An aspartate jutting from a helix was the most distinctive residue of this site on a response regulator from Gemmobacter. Beyond it lay a hydrophobic strip of helix and loop, with lysines at its edges. The binder was a nanobody, numbered here sequentially along its chain, as is the target. All the structures and binding effects that follow were inferred by computation, and none was observed in an experiment.

Target sequence: MSDPRIIHVDDCPDIRVLVKIALETVAGLPLVQFESGDEVVRHAQDIEADLFLLDVMMPGLTGPQAFQQLRAMPRFSATPAIFLTAKATERELKDLKGPGILGTITKPFDALTLGQQIRALWDASLFGRVA

Starting nanobody: QVQLVESGGGLVQAGGTLKLSCAASGSTSGIFLQAWYRQAPGKQRELVASIFSAIIPDYADSVKGRFTISKDNAENTLYLRMNSLKPEDTAVYYCKAMSQSPSGYDYYWGQGTQVTVSS

Co-folded model of the target and the binder:
């Protein structure tokens, strides 16, 4: 019953549309979207987020860099993230692990199942927090 | 390789209607998302409308209720019906297609068609 309030950040308009369709239309998960890491950080005091969904490679602040800045804020210090990433090596994936990182989803992703993937990571994180 | 050719642009008075077409040719079977973008003079190119799998549309807030995106799969043609046109809709309109490849996503652009809305 408790769907997360999702903030999505990606500089590519086509990916933002694809994620919007996948989450809002297909999965019934509303979201608010930003075009850059700098933009979401700038608006941080005006947003509500239970879960960040972040592209990794963006001009300016990368996804991991934006997440680090958001987590430094008291209001988001416990807010988790999922990263959307291009196909990556084991070394590159190591940089996408750490406190508050629920996992990664590789591009290209299936718009028809993306919401299920996100719900699974979110639900698993709730059990881990309680346990 | 996909070729996209837009047509149907022109001059129209405010409040008018226009229908844009984008004919696709080449290796089109992998296309899963198609879109219309526009670029007004001195502005960045912006997304106007998208359609996923020829079925699920999405619209920019500025055009919701006025524009309709659709796809004719038999003719392999994407459409944008533009109603209640305003001078701020004046722009070059571009067709875009997105396909999946082993290395990510491939993007294809048309050359654009001019829409001019006079007051």
């Amino acid at each position: 019953m408790s769907d997360p309030r999702i903030i999505h950040v990606d500089d590519c308009p086509d990916i933002r549309v694809l994620v919007k369709i996948a989450l809002e239309t297909v999965a019934g998960l509303p979201l608010v979207q930003f075009e850059s890491g700098d933009e979401v950080v700038r608006h941080a005091q005006d947003i509500e987020a239970d879960l960040f969904l972040l592209d990794v490679m963006m001009p300016g602040l990368t996804g991991p860099q934006a997440f680090q800045q958001l987590r430094a804020m008291p209001r988001f210090s416990a807010t988790p993230a999922i990263f959307l990433t291009a196909k990556a090596t084991e070394r590159e994936l190591k940089d996408l692990k750490g406190p508050g990182i629920l996992g990664t989803i590789t591009k290209p992703f299936d718009a028809l199942t993306l919401g299920q993937q996100i719900r699974a990571l979110w639900d698993a994180s709730l059990f881990g927090r309680v346990a | 390789q996909v070729q996209l050719v837009e047509s149907g642009g022109g001059l129209v008075q405010a409040g008018g209607t226009l229908k844009l077409s984008c004919a696709a040719s080449g290796s089109t079977s992998g296309i899963f998302l198609q879109a219309w973008y526009r670029q007004a003079p001195g502005k960045q190119r912006e997304l106007v409308a998208s359609i996923f799998s020829a079925i699920i549309p999405d619209y920019a807030d500025s055009v919701k209720g006025r524009f309709t995106i659709s796809k004719d799969n038999a003719e392999n043609t994407l459409y944008l019906r533009m109603n209640s046109l305003k001078p701020e809709d004046t722009a070059v309109y571009y067709c875009k297609a997105m396909s999946q490849s082993p290395s990510g996503y491939d993007y294809y652009w048309g050359q654009g068609t001019q829409v001019t809305v006079s007051s």

In the starting model, that aspartate, Asp14, formed a salt bridge with the binder's Lys96 and a hydrogen bond with its Tyr37. CDR2 covered the target's Ile21, Ala111 and Leu112, while CDR3 reached the loop around Pro108. Each step altered the current lead, the best design up to that point, and the changed residues were always the binder's.

## Step 1: Tyr107

We began by changing Tyr107 to Trp, at a CDR3 position that rested against the target's Asp14. This was predicted to weaken binding greatly. The variant could not be placed reliably on the target, perhaps because the larger ring crowded the residues around the aspartate.

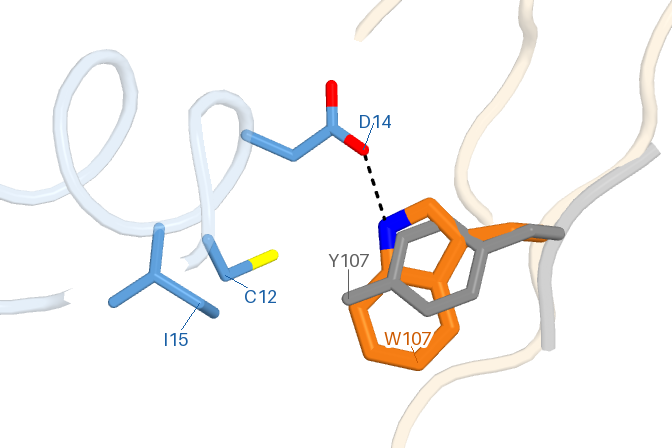
Tyr107 to Trp near Cys12, Asp14 and Ile15, with the old side chain gray, the new one orange and target residues blue. Only one of the repeated predictions is pictured each time, with dashes for its possible hydrogen bonds; the text goes by what most predictions agree on, which may be fewer bonds.

## Step 2: Gln100

Next came Gln100 to Ser, where CDR3 leaned on the target's Pro108. Predicted binding strengthened, and the variant became the current lead. Serine kept the proline contact, and the binder's Tyr105 now reached the target's Leu18. A shorter side chain may have let the loop settle closer.

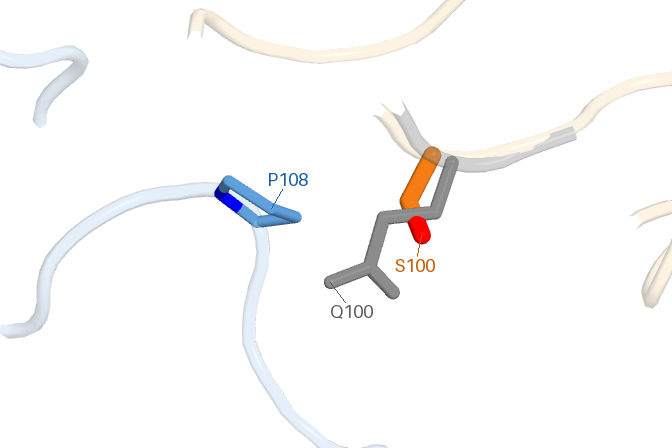
Gln100 to Ser beside the target's Pro108.

## Step 3: Ser50, Phe52 and Ser101

This step combined Ser50 to Thr, Phe52 to Tyr and Ser101 to Gln. On the target, Ser50 had grazed Val17, Ser101 had grazed Pro108, and Phe52 had nestled among Leu18, Ile21, Ala111 and Leu112. Together they were predicted to weaken binding sharply. Thr50 pressed on Val17, but Tyr52 lost Leu112 and Tyr105 lost Leu18. A hydroxyl may have suited that greasy patch poorly, though no single change could be blamed.

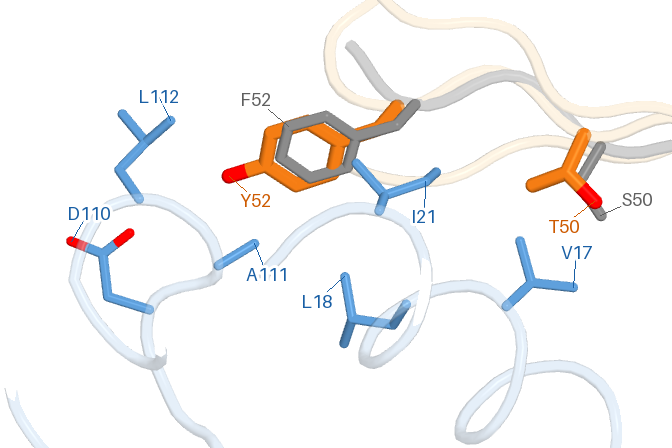
Phe52 to Tyr and Ser50 to Thr among the target's Val17, Leu18, Ile21, Ala111 and Leu112.

## Step 4: Phe52

Changing Phe52 to Asn replaced the ring on that same hydrophobic patch with a small amide. Binding was predicted to be far weaker, and no dependable complex emerged. Asparagine probably covered too little surface and was too polar for it.

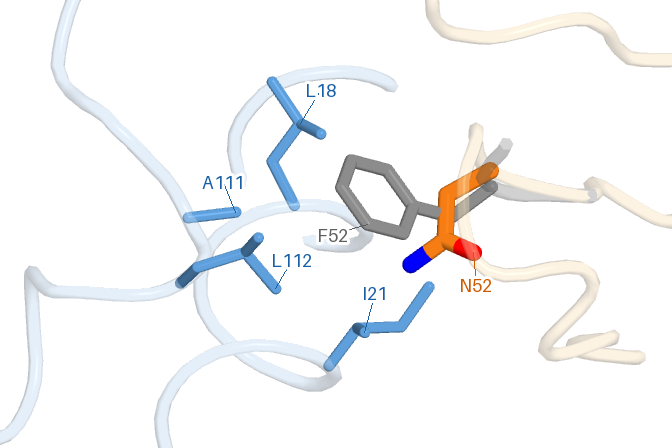
Phe52 to Asn, laid onto the earlier design's pose, near the target's Leu18, Ile21, Ala111 and Leu112.

## Step 5: Met98

In CDR3, Met98 lay against the target's Asp14 and Leu18, and the change was Met98 to Glu. The prediction was a severe weakening of binding, with the pose left uncertain. Repulsion between the new carboxylate and Asp14 was a likely cause.

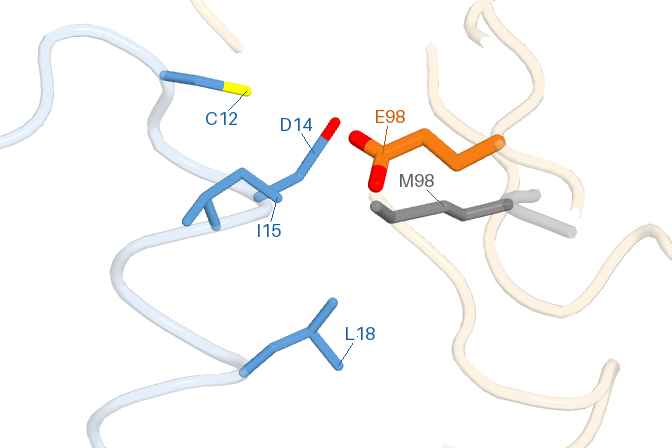
Met98 to Glu near the target's Asp14, Ile15 and Leu18.

## Step 6: Phe52, Ser53 and Ser99

Now Phe52 to Trp was joined by Ser53 to Arg and Ser99 to Glu. Of the old residues, only Phe52, on its hydrophobic patch, had touched the target consistently. The trio was predicted to strengthen binding and was carried forward. Trp52 held Ala111 and Leu112 but let go of Leu18 and Ile21, while neither new charged residue found a steady partner. The contacts did not explain the gain.

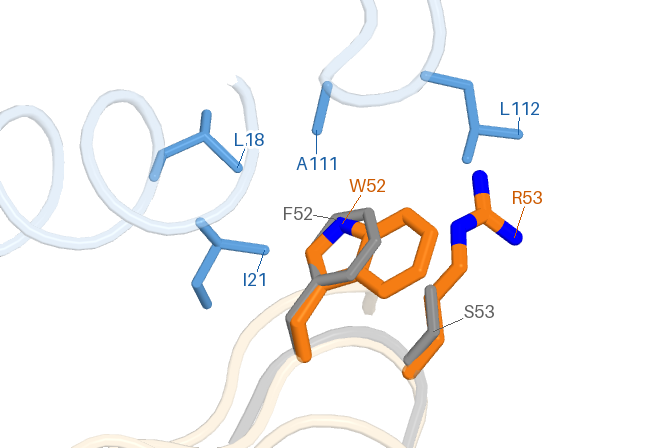
Phe52 to Trp and Ser53 to Arg near the target's Leu18, Ile21, Ala111 and Leu112.

## Step 7: Tyr107

Returning to the ring against the target's Asp14, we came to Tyr107 to His. This was predicted to weaken binding. Histidine only brushed the aspartate, and the binder's Lys64 came near the like-charged Lys20 of the target. With both a larger and a smaller ring faring worse, tyrosine seemed the closest fit.

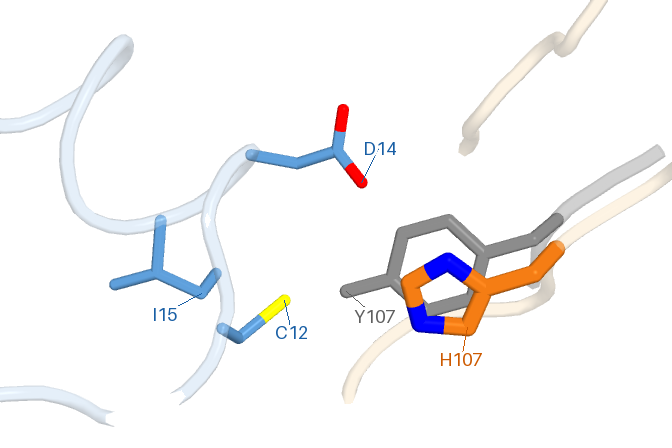
Tyr107 to His near the target's Cys12, Asp14 and Ile15.

## Step 8: Phe32

In CDR1, the change was Phe32 to Val, at a position that had touched the target's Leu18 in the starting model. Stronger binding was predicted, making this the current lead. Valine made no lasting contact itself, but the binder's Leu33 gained Val17 and its Tyr37 fitted more closely against Asp14. Removing bulk may have helped these residues approach the helix.

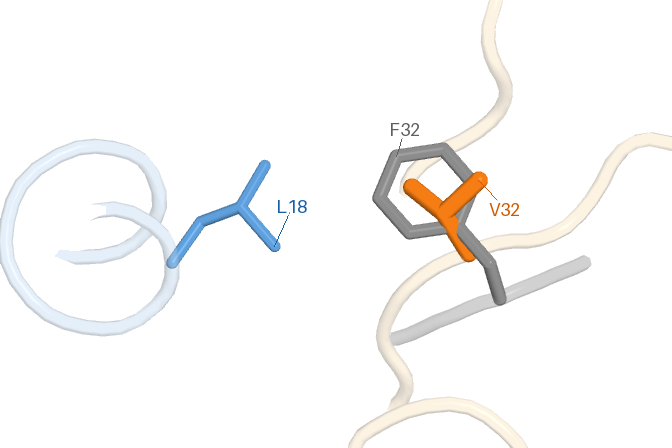
Phe32 to Val near the target's Leu18.

## Step 9: Gln34

Gln34 to Met altered a CDR1 residue with no regular target contact. Predicted binding stayed about the same, so glutamine remained. Methionine did not engage the target either, which probably explained the indifference.

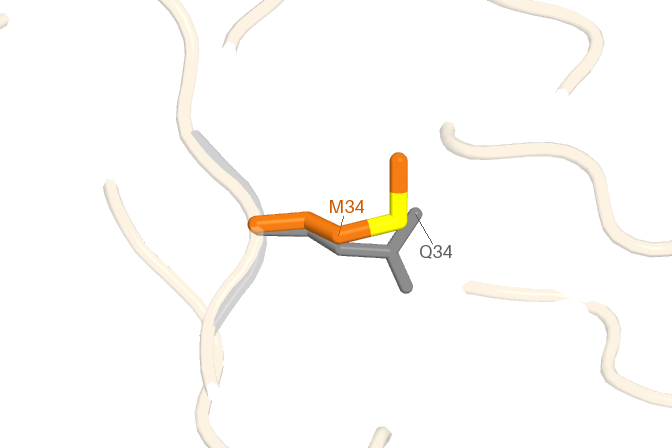
Gln34 to Met, with no target residue close enough to be drawn.

## Step 10: Trp52

By now Trp52 touched the target's Ile21, Ala111 and Leu112, and Trp52 to Phe restored the original ring. Binding was predicted to be essentially unchanged, and tryptophan stayed. Phenylalanine regained Leu18, while packing of Tyr37 on Asp14 and Ser100 on Pro108 lapsed. Either ring seemed adequate, so tryptophan could not simply be credited for step 6.

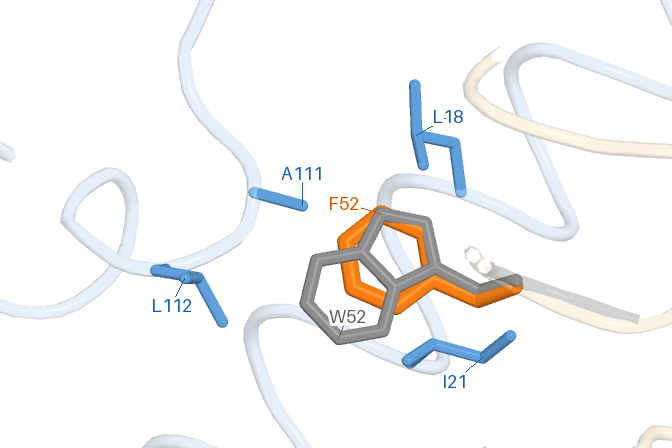
Trp52 to Phe among the target's Leu18, Ile21, Ala111 and Leu112.

## Step 11: Ser103

Ser103 to Gly trimmed a CDR3 residue that skimmed the target's Ala86 and Lys87. It left predicted binding much as it was and was not kept. Glycine also skimmed Lys107 and Pro108, but such glancing contacts apparently mattered little.

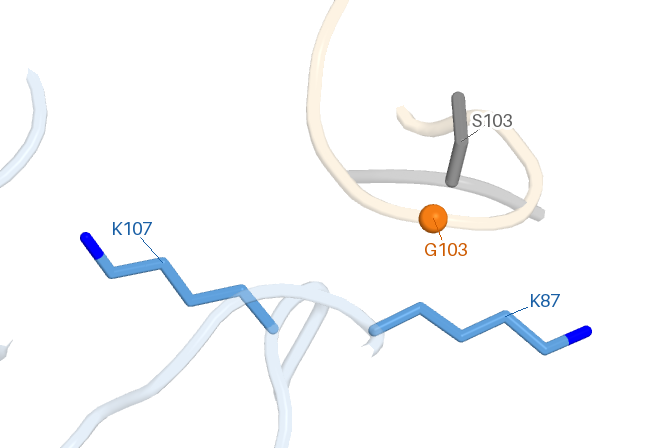
Ser103 to Gly near the target's Lys87 and Lys107.

## Step 12: Ser50, Asp58 and Ser103

Here Ser50 to Thr and Ser103 to Gly, both at lightly touching positions, came with Asp58 to Pro. Asp58 had lain against the target's Val17 and formed a salt bridge with Lys20. The combination was predicted to weaken binding greatly. Proline lost both contacts, and the binder's Ile56 left Ile21, although Thr50 and Pro57 met Val17. Since Gly103 alone had been neutral, suspicion fell on the broken salt bridge, the proline backbone or the threonine.

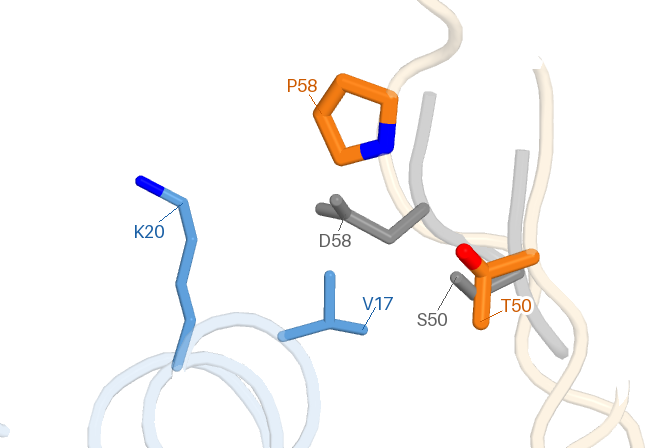
Asp58 to Pro and Ser50 to Thr near the target's Val17 and Lys20.

## Step 13: Ser100

Ser100 to Gly removed the small side chain resting on the target's Pro108. No real change in binding was predicted, and serine was retained. The proline contact faded, while Met98 picked up Leu18. Smallness seemed to matter more here than the hydroxyl.

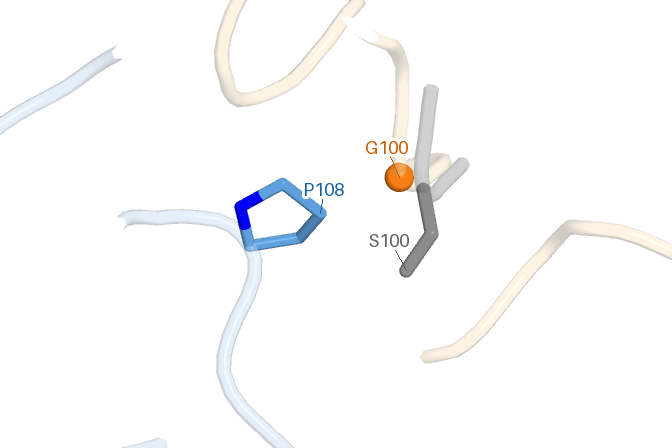
Ser100 to Gly beside the target's Pro108.

## Step 14: Ser50, Ile56 and Tyr105

This step brought Ser50 to Gly, Ile56 to Phe and Tyr105 to Val. Ser50 had grazed the target's Val17, and Ile56 had covered Ile21 and Thr25. Tyr105 had spanned Ile15, Leu18, Lys107 and Pro108 and hydrogen-bonded to the backbone of Phe109. Predicted binding weakened drastically, and no trustworthy pose was found. Losing the tyrosine was a plausible cause, though the changes could not be separated.

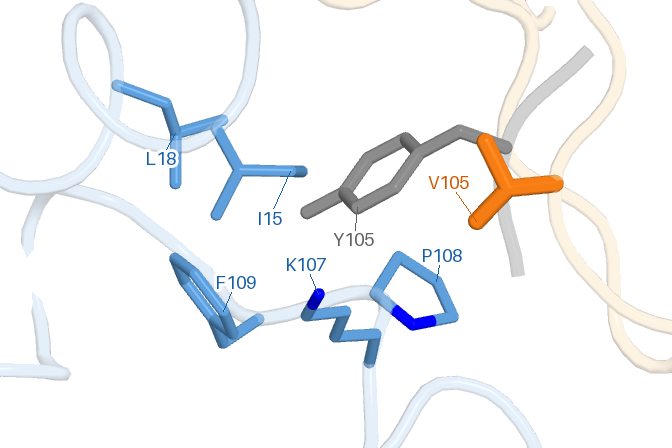
Tyr105 to Val near the target's Ile15, Leu18, Lys107, Pro108 and Phe109.

## Step 15: Tyr105

Tyr105 to Thr then altered that bridge between the target's helix and loop on its own. It was predicted to weaken binding. Threonine merely brushed Pro108, and the hydrogen bond to Phe109 disappeared. Although it carried a hydroxyl, it presumably lacked the reach and surface of the ring.

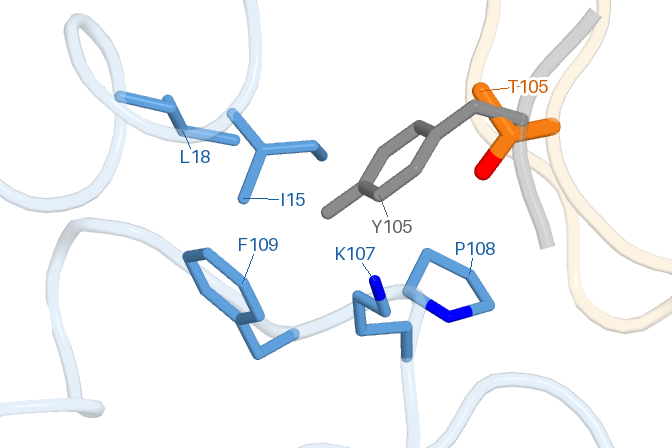
Tyr105 to Thr near the target's Ile15, Leu18, Lys107, Pro108 and Phe109.

## Step 16: Arg53, Ser100 and Tyr105

Arg53 to Leu, Ser100 to Phe and Tyr105 to Leu came together. Arg53 had just reached the target's Leu112, Ser100 had sat on Pro108, and Tyr105 had bridged helix and loop. Much weaker binding was predicted. Leu53 met Ala111 and Leu112, Phe100 took over the tyrosine's packing partners, and Leu105 kept only Ile15. But the pose shifted, and the hydrogen bonds to Phe109 and Asp14 were lost. Added hydrophobic contact apparently could not make up for that.

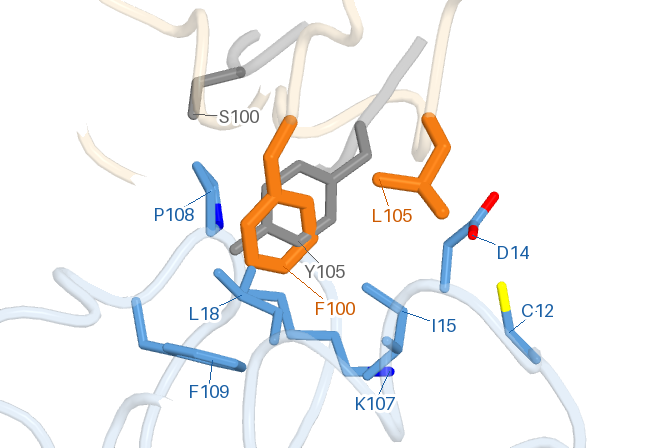
Tyr105 to Leu and Ser100 to Phe near the target's Asp14, Ile15, Leu18, Pro108 and Phe109.

## Step 17: Ser50

Ser50 to Tyr put a large ring where serine had grazed the target's Val17. This was predicted to weaken binding markedly. Tyrosine lay against Val17, but packing was lost between the binder's Tyr37, Leu47 and Ile56 and the target's Asp14, Pro13 and Ile21, respectively. The ring may have propped the surfaces apart.

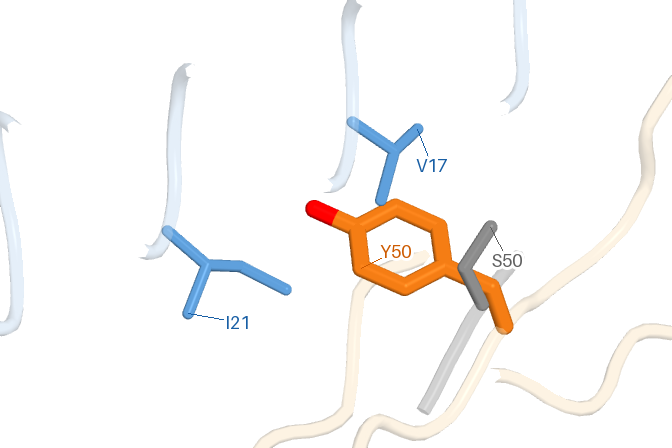
Ser50 to Tyr near the target's Val17 and Ile21.

## What the target wanted

The best design was the one from step 8, carrying Phe32 to Val, Phe52 to Trp, Ser53 to Arg, Ser99 to Glu and Gln100 to Ser. It was predicted to bind far more strongly than the start, with a confidently modelled interface.

Final nanobody: QVQLVESGGGLVQAGGTLKLSCAASGSTSGIVLQAWYRQAPGKQRELVASIWRAIIPDYADSVKGRFTISKDNAENTLYLRMNSLKPEDTAVYYCKAMESSPSGYDYYWGQGTQVTVSS

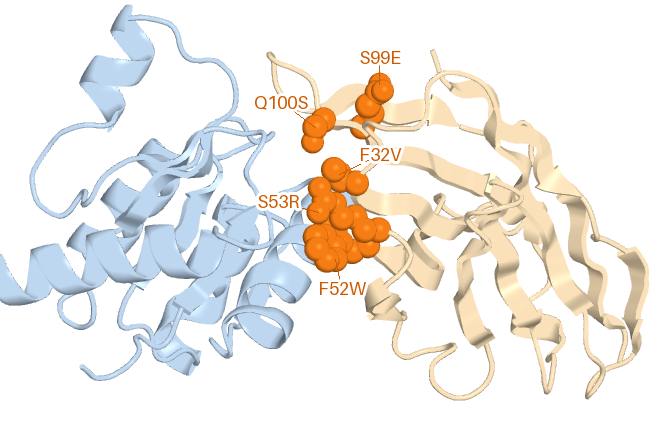
The final complex, with the target pale blue, the binder pale orange and the side chains that differ from the start as orange spheres.

Around the target's Asp14, the predictions favored tyrosine at binder position 107 and methionine over an acid at 98. Lys96 and Tyr37 supplied the salt bridge and hydrogen bond there, though neither was varied. Elsewhere the predictions favored Phe or Trp at 52 for the Ile21, Ala111 and Leu112 patch, and Tyr105 for joining the helix to the Phe109 backbone. Ile56 on Ile21 and Asp58 opposite Lys20 also carried the modelled interface, but were never changed alone.

Beside these anchors, the predictions favored modest side chains: valine at 32, serine at 50, and serine or glycine at 100. They argued against negative charge near Asp14, a small polar residue at 52, a short one at 105, and bulk that won a local contact while displacing the rest of the interface.